Biochemist: How does an antibody grip a mostly helical surface where greasy side chains lie among serines, amides and charges? It has to cover the former while giving the latter partners in place of water. Our target is a DUF2059 domain-containing protein, and the binder is an Fv.

Target sequence: MFLRAAFLFLLATPLAHGAEKRPPASPAAAVAPPVSSSAAPLAATPAQIALARAVILDSGISSSFQLIIPQYLEQIALSVTRTRPELVADLNLVLAEIRPDFDKKVDEMIDSAAHLYAQRLTQKELEDVSAFFKSPSGRKYVGSQPFLMNDMFVAMQAWSQKISVDMMARVREEMRKKGHEL

Starting Fv: VH: EVQLVESGGGLVKPGGSLRLSCAASGFTFSKSNMHWVRQTPEKRLEWVATISGSGVIIYFPDSVKGRFTISRDNAKNSLYLQMNSLRAEDTAVYYCARFSLEPVGFYYLYTAVWGQGTTVTVSS VL: DIVMTQTPLSLSVTPGQPASISCKSSQRLTKSSGNNLLNWYLQKPGQSPQLLIYYAYNQASGVPDRFSGSGSGTDFTLKISRVEAEDVGVYYCMQDTYGTYTFGGGTKVEIK

Backbone model:
């Protein structure tokens, strides 16, 4: 099913990197009241959110959100029937009955993604990105992504294997010049 | 290479029963949804049954519901269609099929594999 | 149930000329994700169906660029920019409601 589950989690898994420690703040600068912490920009406008939603749909990034529902239905089916196999008939009916309700909840994730995009991109930038994805080249770029990602994964594995072998061979050669046999 | 090979077709009288088999190879069968699709003599394609990888989630169209059952044996990589109370309208070539939608990052890849088909003829 | 209406029923095309096939659904096939759950198949003489286009726009692996899909909602189109002899067969649209499927009636394409 998920041959490349590592791809999915790599995109969603935060890498733990050491953030630089901040020096202690000096207390000397409290002359004027700061503009409130709402000096962070207002949430994106409705127009920005609508445009961000169009970008998310046209870029194809939302396409995989729809797969979560059938995946979780199957995971529930496996979990329940592993310990309670006698429930299969009733479980099948229940899963079929509830599925349409949960399919509709994908829209909640689309709206969340639209808000995140609109926080990071201006309306002008969203317009430019949208124009690209609606173009013939943009459509081909999106349609090619799953094939390219699979091909690049295969190529990267082969390249990494070759690099590992070649690197060790070079290390052995240079160590032999220093009188060592590895 | 994904391969699907159907068997068990034949001639049967109306009201009779027949069991079709599909041998699968080249993929993880237990994780794949599997399907039966039939093609009538008029060349119409009709979906007949779906079964999930676990075997729990099963769908049928109204035309065969109650007469057909679908099952799988994941240890044998085999898919089955039990057809009961057969009618002349059930005459068709029956295909085993795998329709797979797999995520790749935030995108997906759709593949479809069909077997060669097995012929079922329901006539007096 | 979803009804899929496919037109024309048959098409006779001079080699090198374009062809266009329409598929209309009784229900909307565009989902919140943006996916249009409409696939196109070609069944060449003596063969099983083969996938050409999935989810309205996406070419399946190995499918020539002369095949393109378009549409959304209830109306979908398959276009062949220049028909070749190997394109002969019956074309089907198929809607995909996550494990349930409905096919169009088919369009037979032949070479003049």
């Amino acid at each position: 099913m998920f041959l490349r589950a590592a791809f999915l989690f790599l995109l969603a898994t935060p890498l733990a990197h050491g953030a630089e420690k901040r020096p202690p703040a000096s207390p000397a600068a409290a002359v004027a009241p700061p503009v409130s912490s709402s000096a962070a920009p207002l949430a994106a406008t409705p127009a920005q959110i609508a445009l961000a939603r169009a970008v998310i749909l046209d870029s194809g990034i939302s396409s995989s959100f729809q797969l979560i529902i059938p995946q979780y239905l199957e995971q529930i089916a496996l979990s329940v029937t592993r310990t309670r196999p006698e429930l299969v008939a009733d479980l099948n009916l229940v899963l079929a009955e509830i599925r349409p309700d949960f399919d509709k909840k994908v829209d909640e994730m689309i709206d969340s993604a639209a808000h995140l995009y609109a926080q990071r991109l201006t309306q002008k930038e969203l317009e430019d990105v949208s124009a690209f994805f609606k173009s013939p080249s943009g459509r081909k770029y999106v349609g090619s992504q799953p094939f390219l990602m699979n091909d690049m994964f295969v190529a990267m594995q082969a390249w990494s294997q070759k690099i590992s072998v070649d690197m060790m061979a070079r290390v052995r050669e240079e160590m032999r010049k220093k009188g060592h046999e590895l | 290479e994904v391969q699907l090979v159907e068997s068990g077709g034949g001639l049967v009288k109306p009201g009779g029963s027949l069991r079709l088999s599909c041998a699968a190879s080249g993929f993880t069968f237990s994780k794949s949804n599997m399907h039966w699709v039939r093609q009538t003599p008029e060349k119409r394609l009709e979906w007949v049954a779906t079964i999930s990888g676990s075997g729990v989630i099963i769908y049928f169209p109204d035309s065969v519901k109650g007469r057909f059952t679908i099952s799988r044996d994941n240890a044998k990589n085999s898919l089955y269609l039990q057809m009961n109370s057969l009618r002349a309208e059930d005459t068709a070539v029956y295909y085993c099929a795998r329709f797979s939608l797999e995520p790749v990052g935030f995108y997906y890849l759709y593949t479809a594999v069909w077997g060669q088909g097995t012929t079922v003829t329901v006539s007096s | 149930d979803i009804v899929m209406t496919q037109t024309p029923l048959s098409l006779s095309v001079t080699p090198g000329q374009p062809a266009s096939i329409s598929c209309k659904s009784s229900q909307r096939l565009t989902k919140s994700s943006g996916n249009n759950l409409l696939n196109w198949y070609l069944q060449k003489p003596g063969q099983s169906p083969q996938l050409l286009i999935y989810y309205a726009y996406n070419q399946a692996s190995g499918v020539p660029d002369r095949f393109s899909g378009s549409g959304s909602g209830t109306d979908f189109t398959l276009k062949i920019s220049r028909v070749e002899a190997e394109d002969v067969g019956v074309y089907y649209c198929m809607q995909d409601t996550y494990g349930t499927y409905t096919f169009g009636g088919g369009t037979k394409v032949e070479i003049k």

Structural biologist: Every structure and effect on binding here is a computational judgment from a predicted complex, not a measurement. Numbering runs sequentially along each chain, without an antibody scheme. Each variant is built on, and compared with, the best design so far, the incumbent.

Biochemist: What does heavy-chain Ile57Val/light-chain Ser61Ile do?

Structural biologist: The modelled interface deteriorates. In the incumbent, heavy-chain Ile57 rests against target Leu73 and Leu95, while light-chain Ser61 grazes target Phe147. Valine may be too short for those leucines, but the variant cannot be placed reliably, and either swap could be responsible.

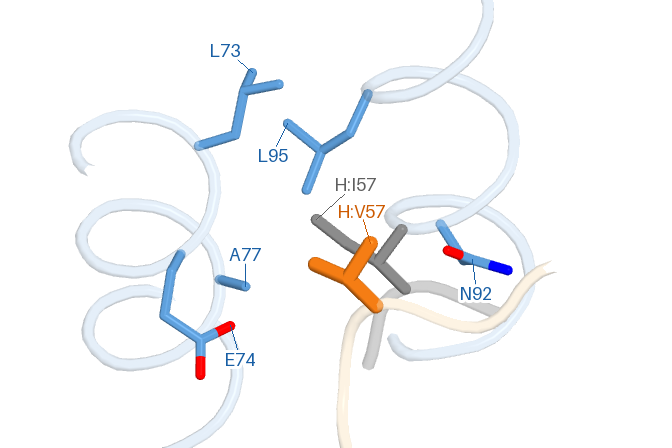
Heavy-chain Ile57Val near target Leu73 and Leu95, with the old side chain gray, the new one orange and target residues blue. Each close-up shows one of several predicted models, with close polar atoms joined by dashes; the description keeps to bonds found in a majority of the models.

Biochemist: And heavy-chain Ile58Val/light-chain Tyr57Ile?

Structural biologist: Essentially no change, so the incumbent stays. Heavy-chain position 58 hydrogen-bonds to target Asn92 through its backbone, which valine does too. Light-chain Tyr57 has only a glancing contact with target Arg139 to lose.

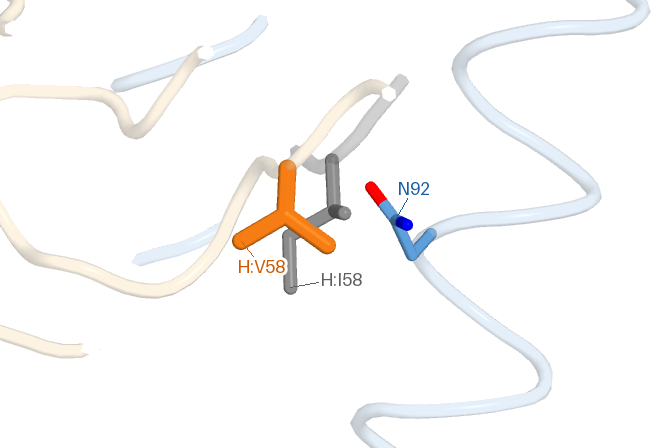
Heavy-chain Ile58Val beside target Asn92.

Biochemist: What about heavy-chain Val56Trp/light-chain Lys31Thr?

Structural biologist: The modelled interface deteriorates sharply, leaving no dependable pose. Heavy-chain Val56 normally fits against target Ala77 and Thr81, and light-chain Lys31 against target Gln66. An indole may be too bulky there, though losing the lysine could also matter.

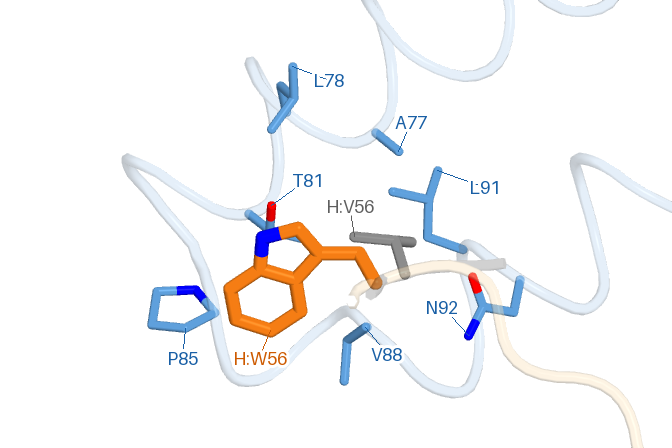
Heavy-chain Val56Trp with target Ala77, Thr81 and Leu91.

Biochemist: Heavy-chain Leu101Trp/light-chain Asn35Thr?

Structural biologist: The prediction holds level, and neither swap is kept. Tryptophan meets target Leu67 as leucine does. Threonine gives up the asparagine's hydrogen bonds to target Ser63 and Gln66, suggesting that these are dispensable or compensated.

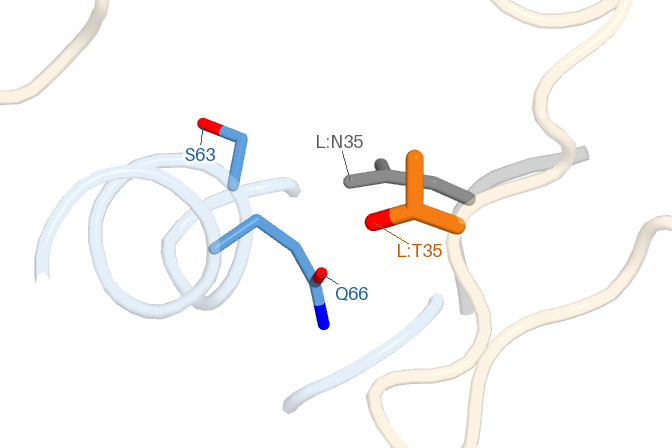
Light-chain Asn35Thr near target Ser63 and Gln66.

Biochemist: How does heavy-chain Ser54Asp/Phe106Gly fare?

Structural biologist: There is a large deterioration, and the modelled placement becomes uncertain. Heavy-chain Ser54 hydrogen-bonds to target Glu74, which would probably repel aspartate. Heavy-chain Phe106 lies against target Leu11, Ile61 and Phe65, with backbone bonds to target Ser64. Glycine removes the ring and may loosen that backbone. Either swap could suffice.

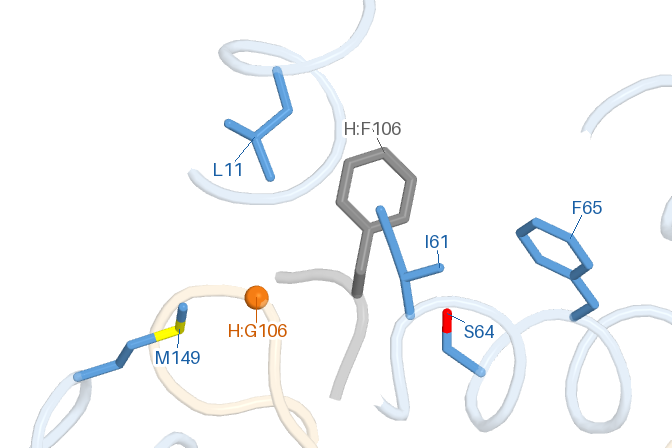
Heavy-chain Phe106Gly laid onto the incumbent's pose, with target Leu11, Ile61, Ser64 and Phe65.

Biochemist: And light-chain Asn35Gly/Tyr98Phe?

Structural biologist: The modelled interface is about as good, so the incumbent stands. Glycine drops the asparagine's hydrogen bonds. Phenylalanine keeps the tyrosine's backbone bond to target Arg99 and touches target Gln66, Leu67 and Pro70, so the hydroxyl looks unnecessary.

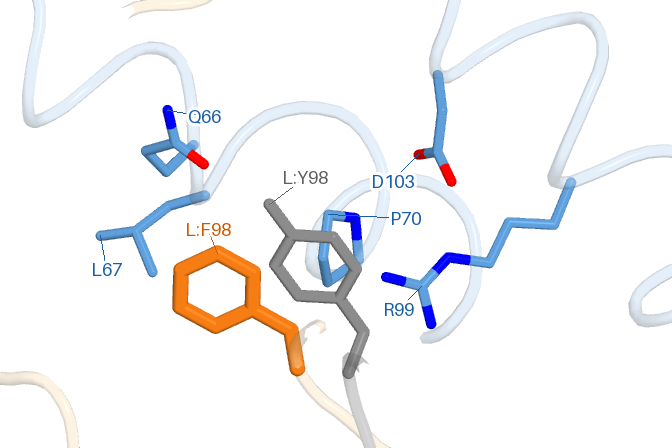
Light-chain Tyr98Phe among target Gln66, Leu67, Pro70 and Arg99.

Biochemist: What comes of light-chain Thr97Asp/Gly99Tyr?

Structural biologist: The modelled interface improves, and this becomes the incumbent. Neither original residue contacts the target consistently. Now the aspartate forms a salt bridge and a backbone hydrogen bond with target Arg99, while the tyrosine leans on that same arginine, which light-chain Tyr98 releases. A carboxylate and an aromatic ring both suit arginine, but their contributions cannot be separated.

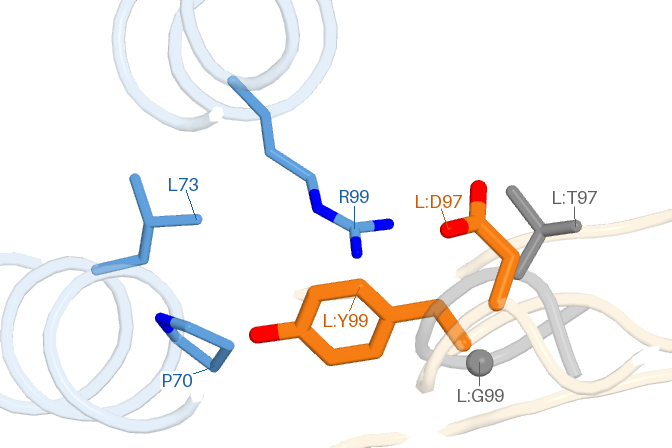
Light-chain Thr97Asp/Gly99Tyr with target Pro70, Leu73 and Arg99.

Biochemist: Heavy-chain Ile57Lys/Phe106Leu?

Structural biologist: The modelled interface deteriorates severely, with no trustworthy pose. Lysine would bring a charge to target Leu73 and Leu95, where isoleucine offers hydrocarbon. Leucine may also fill the space by target Leu11 and Ile61 less well than phenylalanine.

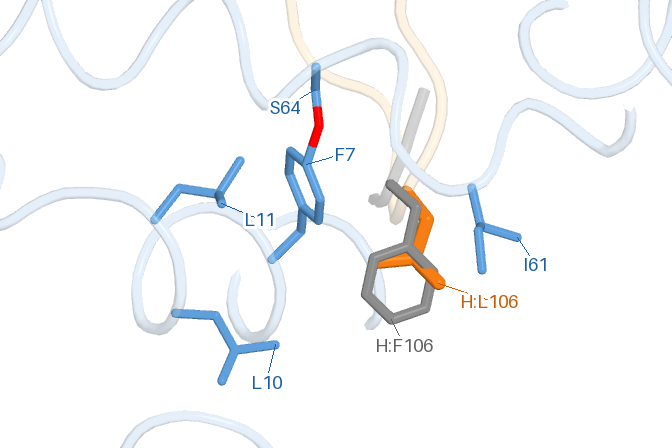
Heavy-chain Phe106Leu near target Leu11, Ile61 and Ser64.

Biochemist: What about heavy-chain Ser54Thr/light-chain Tyr98Ala?

Structural biologist: That pair makes the modelled interface deteriorate. Threonine preserves the serine's hydrogen bonds to target Glu74 and its contact with target Leu78. Alanine loses the ring's packing against target Leu67 and Pro70, making it the likelier cause.

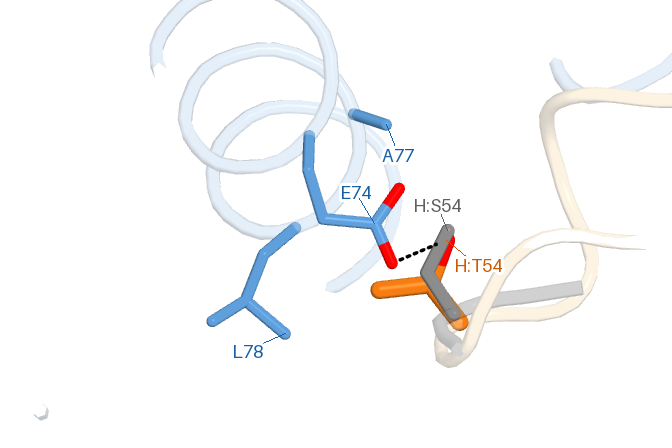
Heavy-chain Ser54Thr beside target Glu74, Ala77 and Leu78.

Biochemist: And heavy-chain Leu101Pro/Tyr108Glu?

Structural biologist: The modelled interface improves, so both swaps carry forward. Proline retains the leucine's contact with target Leu67 and may stiffen the loop. Where tyrosine touches only target Ser63, glutamate also reaches target Ser64, Gln66 and Leu67, hydrogen-bonding to the glutamine. The gain could reflect that closer fit, the loop's shape, or both.

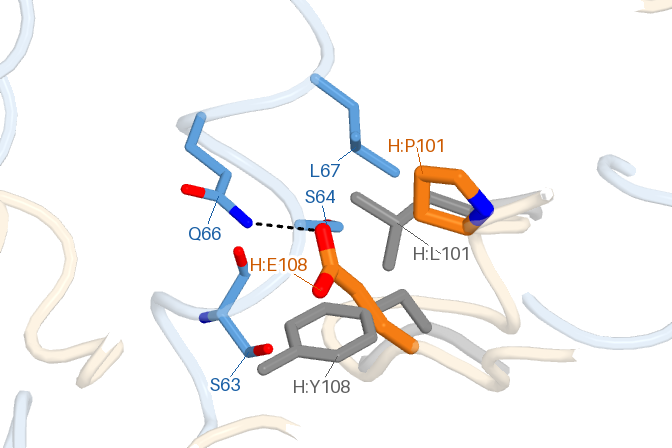
Heavy-chain Leu101Pro/Tyr108Glu with target Ser63, Ser64, Gln66 and Leu67.

Biochemist: How does heavy-chain Val56Ser/light-chain Tyr99Thr compare?

Structural biologist: A steep deterioration is predicted. Serine still touches target Ala77, but trades valine's packing against target Thr81 for a hydrogen bond, and adds a backbone bond to target Asn92. Threonine only brushes target Arg99, whereas tyrosine covers both that and target Pro70. The new polar bonds apparently cannot repay the lost packing.

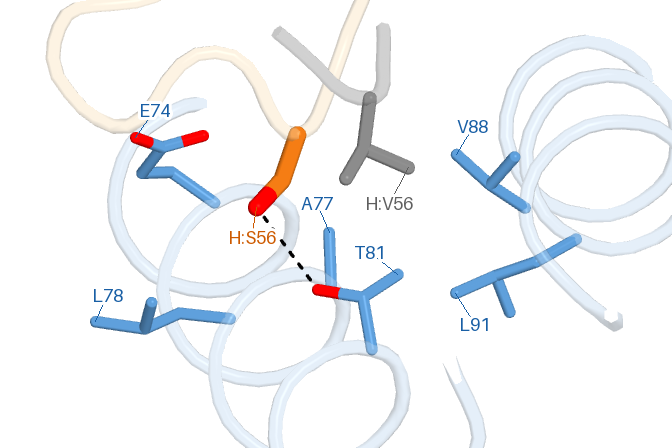
Heavy-chain Val56Ser near target Ala77 and Thr81.

Biochemist: Heavy-chain Ile57Leu/Glu108Val?

Structural biologist: The outcome hardly shifts, and the incumbent remains. Leucine reaches target Leu73 and Leu95 as isoleucine does. Valine keeps the glutamate's contacts with target Ser63, Ser64 and Leu67 without bonding to target Gln66. That suggests fit matters more here than negative charge.

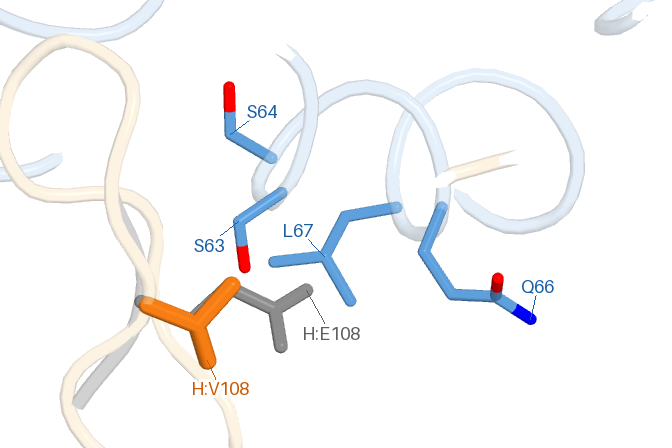
Heavy-chain Glu108Val among target Ser63, Ser64, Gln66 and Leu67.

Biochemist: What does heavy-chain Glu108Lys/light-chain Ser33Phe do?

Structural biologist: Here the modelled interface deteriorates. Lysine still bonds to target Gln66 but loses touch with target Ser64. Phenylalanine settles against target Gln66 and Val106, while the serine's backbone bond to target Ser62 disappears, as do bonds from light-chain Asn35 to target Ser63. Either newcomer may disturb this polar stretch.

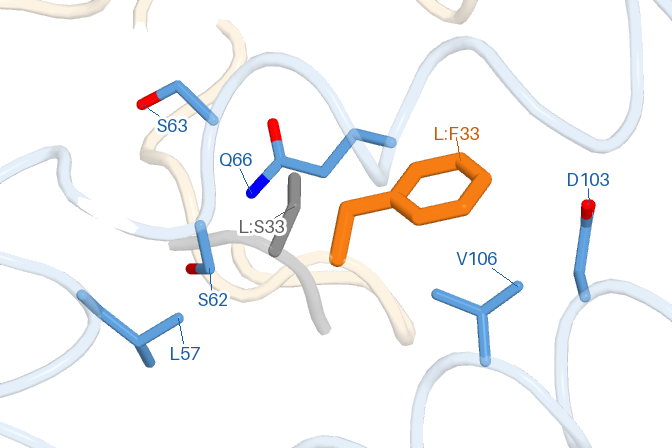
Light-chain Ser33Phe with target Ser62, Ser63, Gln66 and Val106.

Biochemist: And heavy-chain Ile58His/Pro103Trp?

Structural biologist: The modelled interface deteriorates again. Histidine keeps the backbone bond to target Asn92 and adds a side-chain bond. Tryptophan extends the proline's contact with target Leu67 to target Ser64 and Ile68. Despite small losses elsewhere, the contacts do not really explain this result.

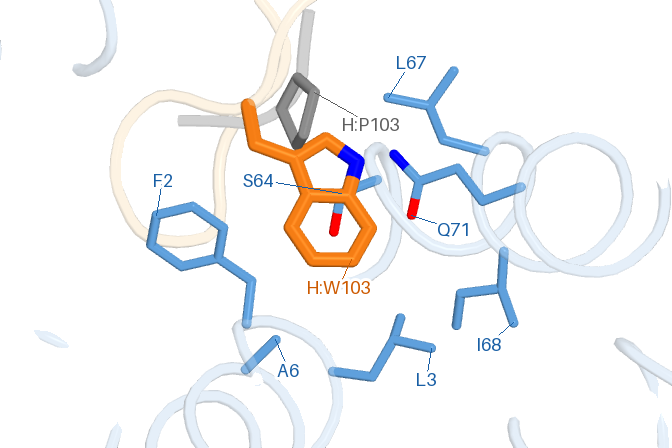
Heavy-chain Pro103Trp near target Ser64, Leu67 and Ile68.

Biochemist: What about light-chain Tyr57Arg/Asn58Tyr?

Structural biologist: With these the modelled interface improves, giving a new incumbent. The old tyrosine rests on target Arg139; arginine instead hydrogen-bonds to that residue's backbone and lies against target Val142. The asparagine scarcely reaches target Gly143, whereas the new tyrosine covers it and target Pro146. Glycine and proline plausibly offer a ring a good resting place, though either swap may drive the gain.

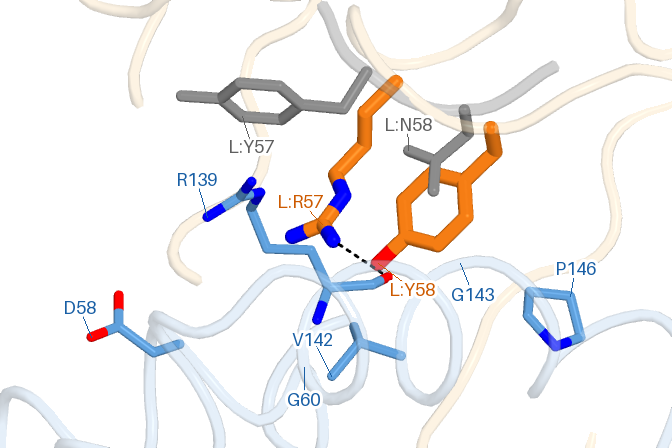
Light-chain Tyr57Arg/Asn58Tyr with target Arg139, Val142, Gly143 and Pro146.

Biochemist: Which design ranks highest overall?

Structural biologist: That one, combining heavy-chain Leu101Pro/Tyr108Glu with light-chain Tyr57Arg/Asn58Tyr/Thr97Asp/Gly99Tyr. Its interface is confidently predicted and greatly improved over the starting model.

Final Fv: VH: EVQLVESGGGLVKPGGSLRLSCAASGFTFSKSNMHWVRQTPEKRLEWVATISGSGVIIYFPDSVKGRFTISRDNAKNSLYLQMNSLRAEDTAVYYCARFSPEPVGFYELYTAVWGQGTTVTVSS VL: DIVMTQTPLSLSVTPGQPASISCKSSQRLTKSSGNNLLNWYLQKPGQSPQLLIYYARYQASGVPDRFSGSGSGTDFTLKISRVEAEDVGVYYCMQDDYYTYTFGGGTKVEIK

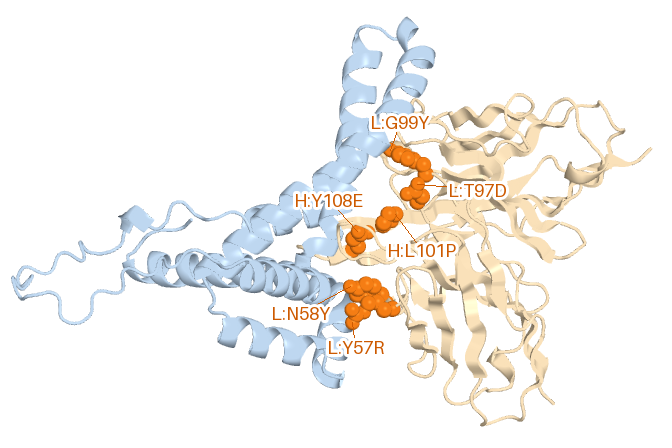
The final complex, with the target pale blue, the binder pale orange and side chains that differ from the start as orange spheres.

Biochemist: So what does this target want from a binder?

Structural biologist: On the heavy chain, the predictions favor a small hydroxyl residue at 54 for target Glu74, compact valine at 56, isoleucine or leucine at 57 for target Leu73 and Leu95, and phenylalanine at 106 by target Ile61. They also favor heavy-chain Pro101 together with a residue at 108 that fits along target Ser63, Ser64 and Leu67, as glutamate and valine do.

On the light chain, they favor Asp97 and Tyr99 around target Arg99, an aromatic ring at 98 over target Leu67 and Pro70, and Arg57 with Tyr58 along target Arg139 to Pro146.

Because the swaps come in pairs, individual preferences remain inferences. Still, the predictions argue against shrinking the aromatic contacts, putting charge against the target's leucines or an acid beside its Glu74, and adding bulk at heavy-chain 56 or 103 or light-chain 33. Extra contacts alone do not guarantee better predicted binding.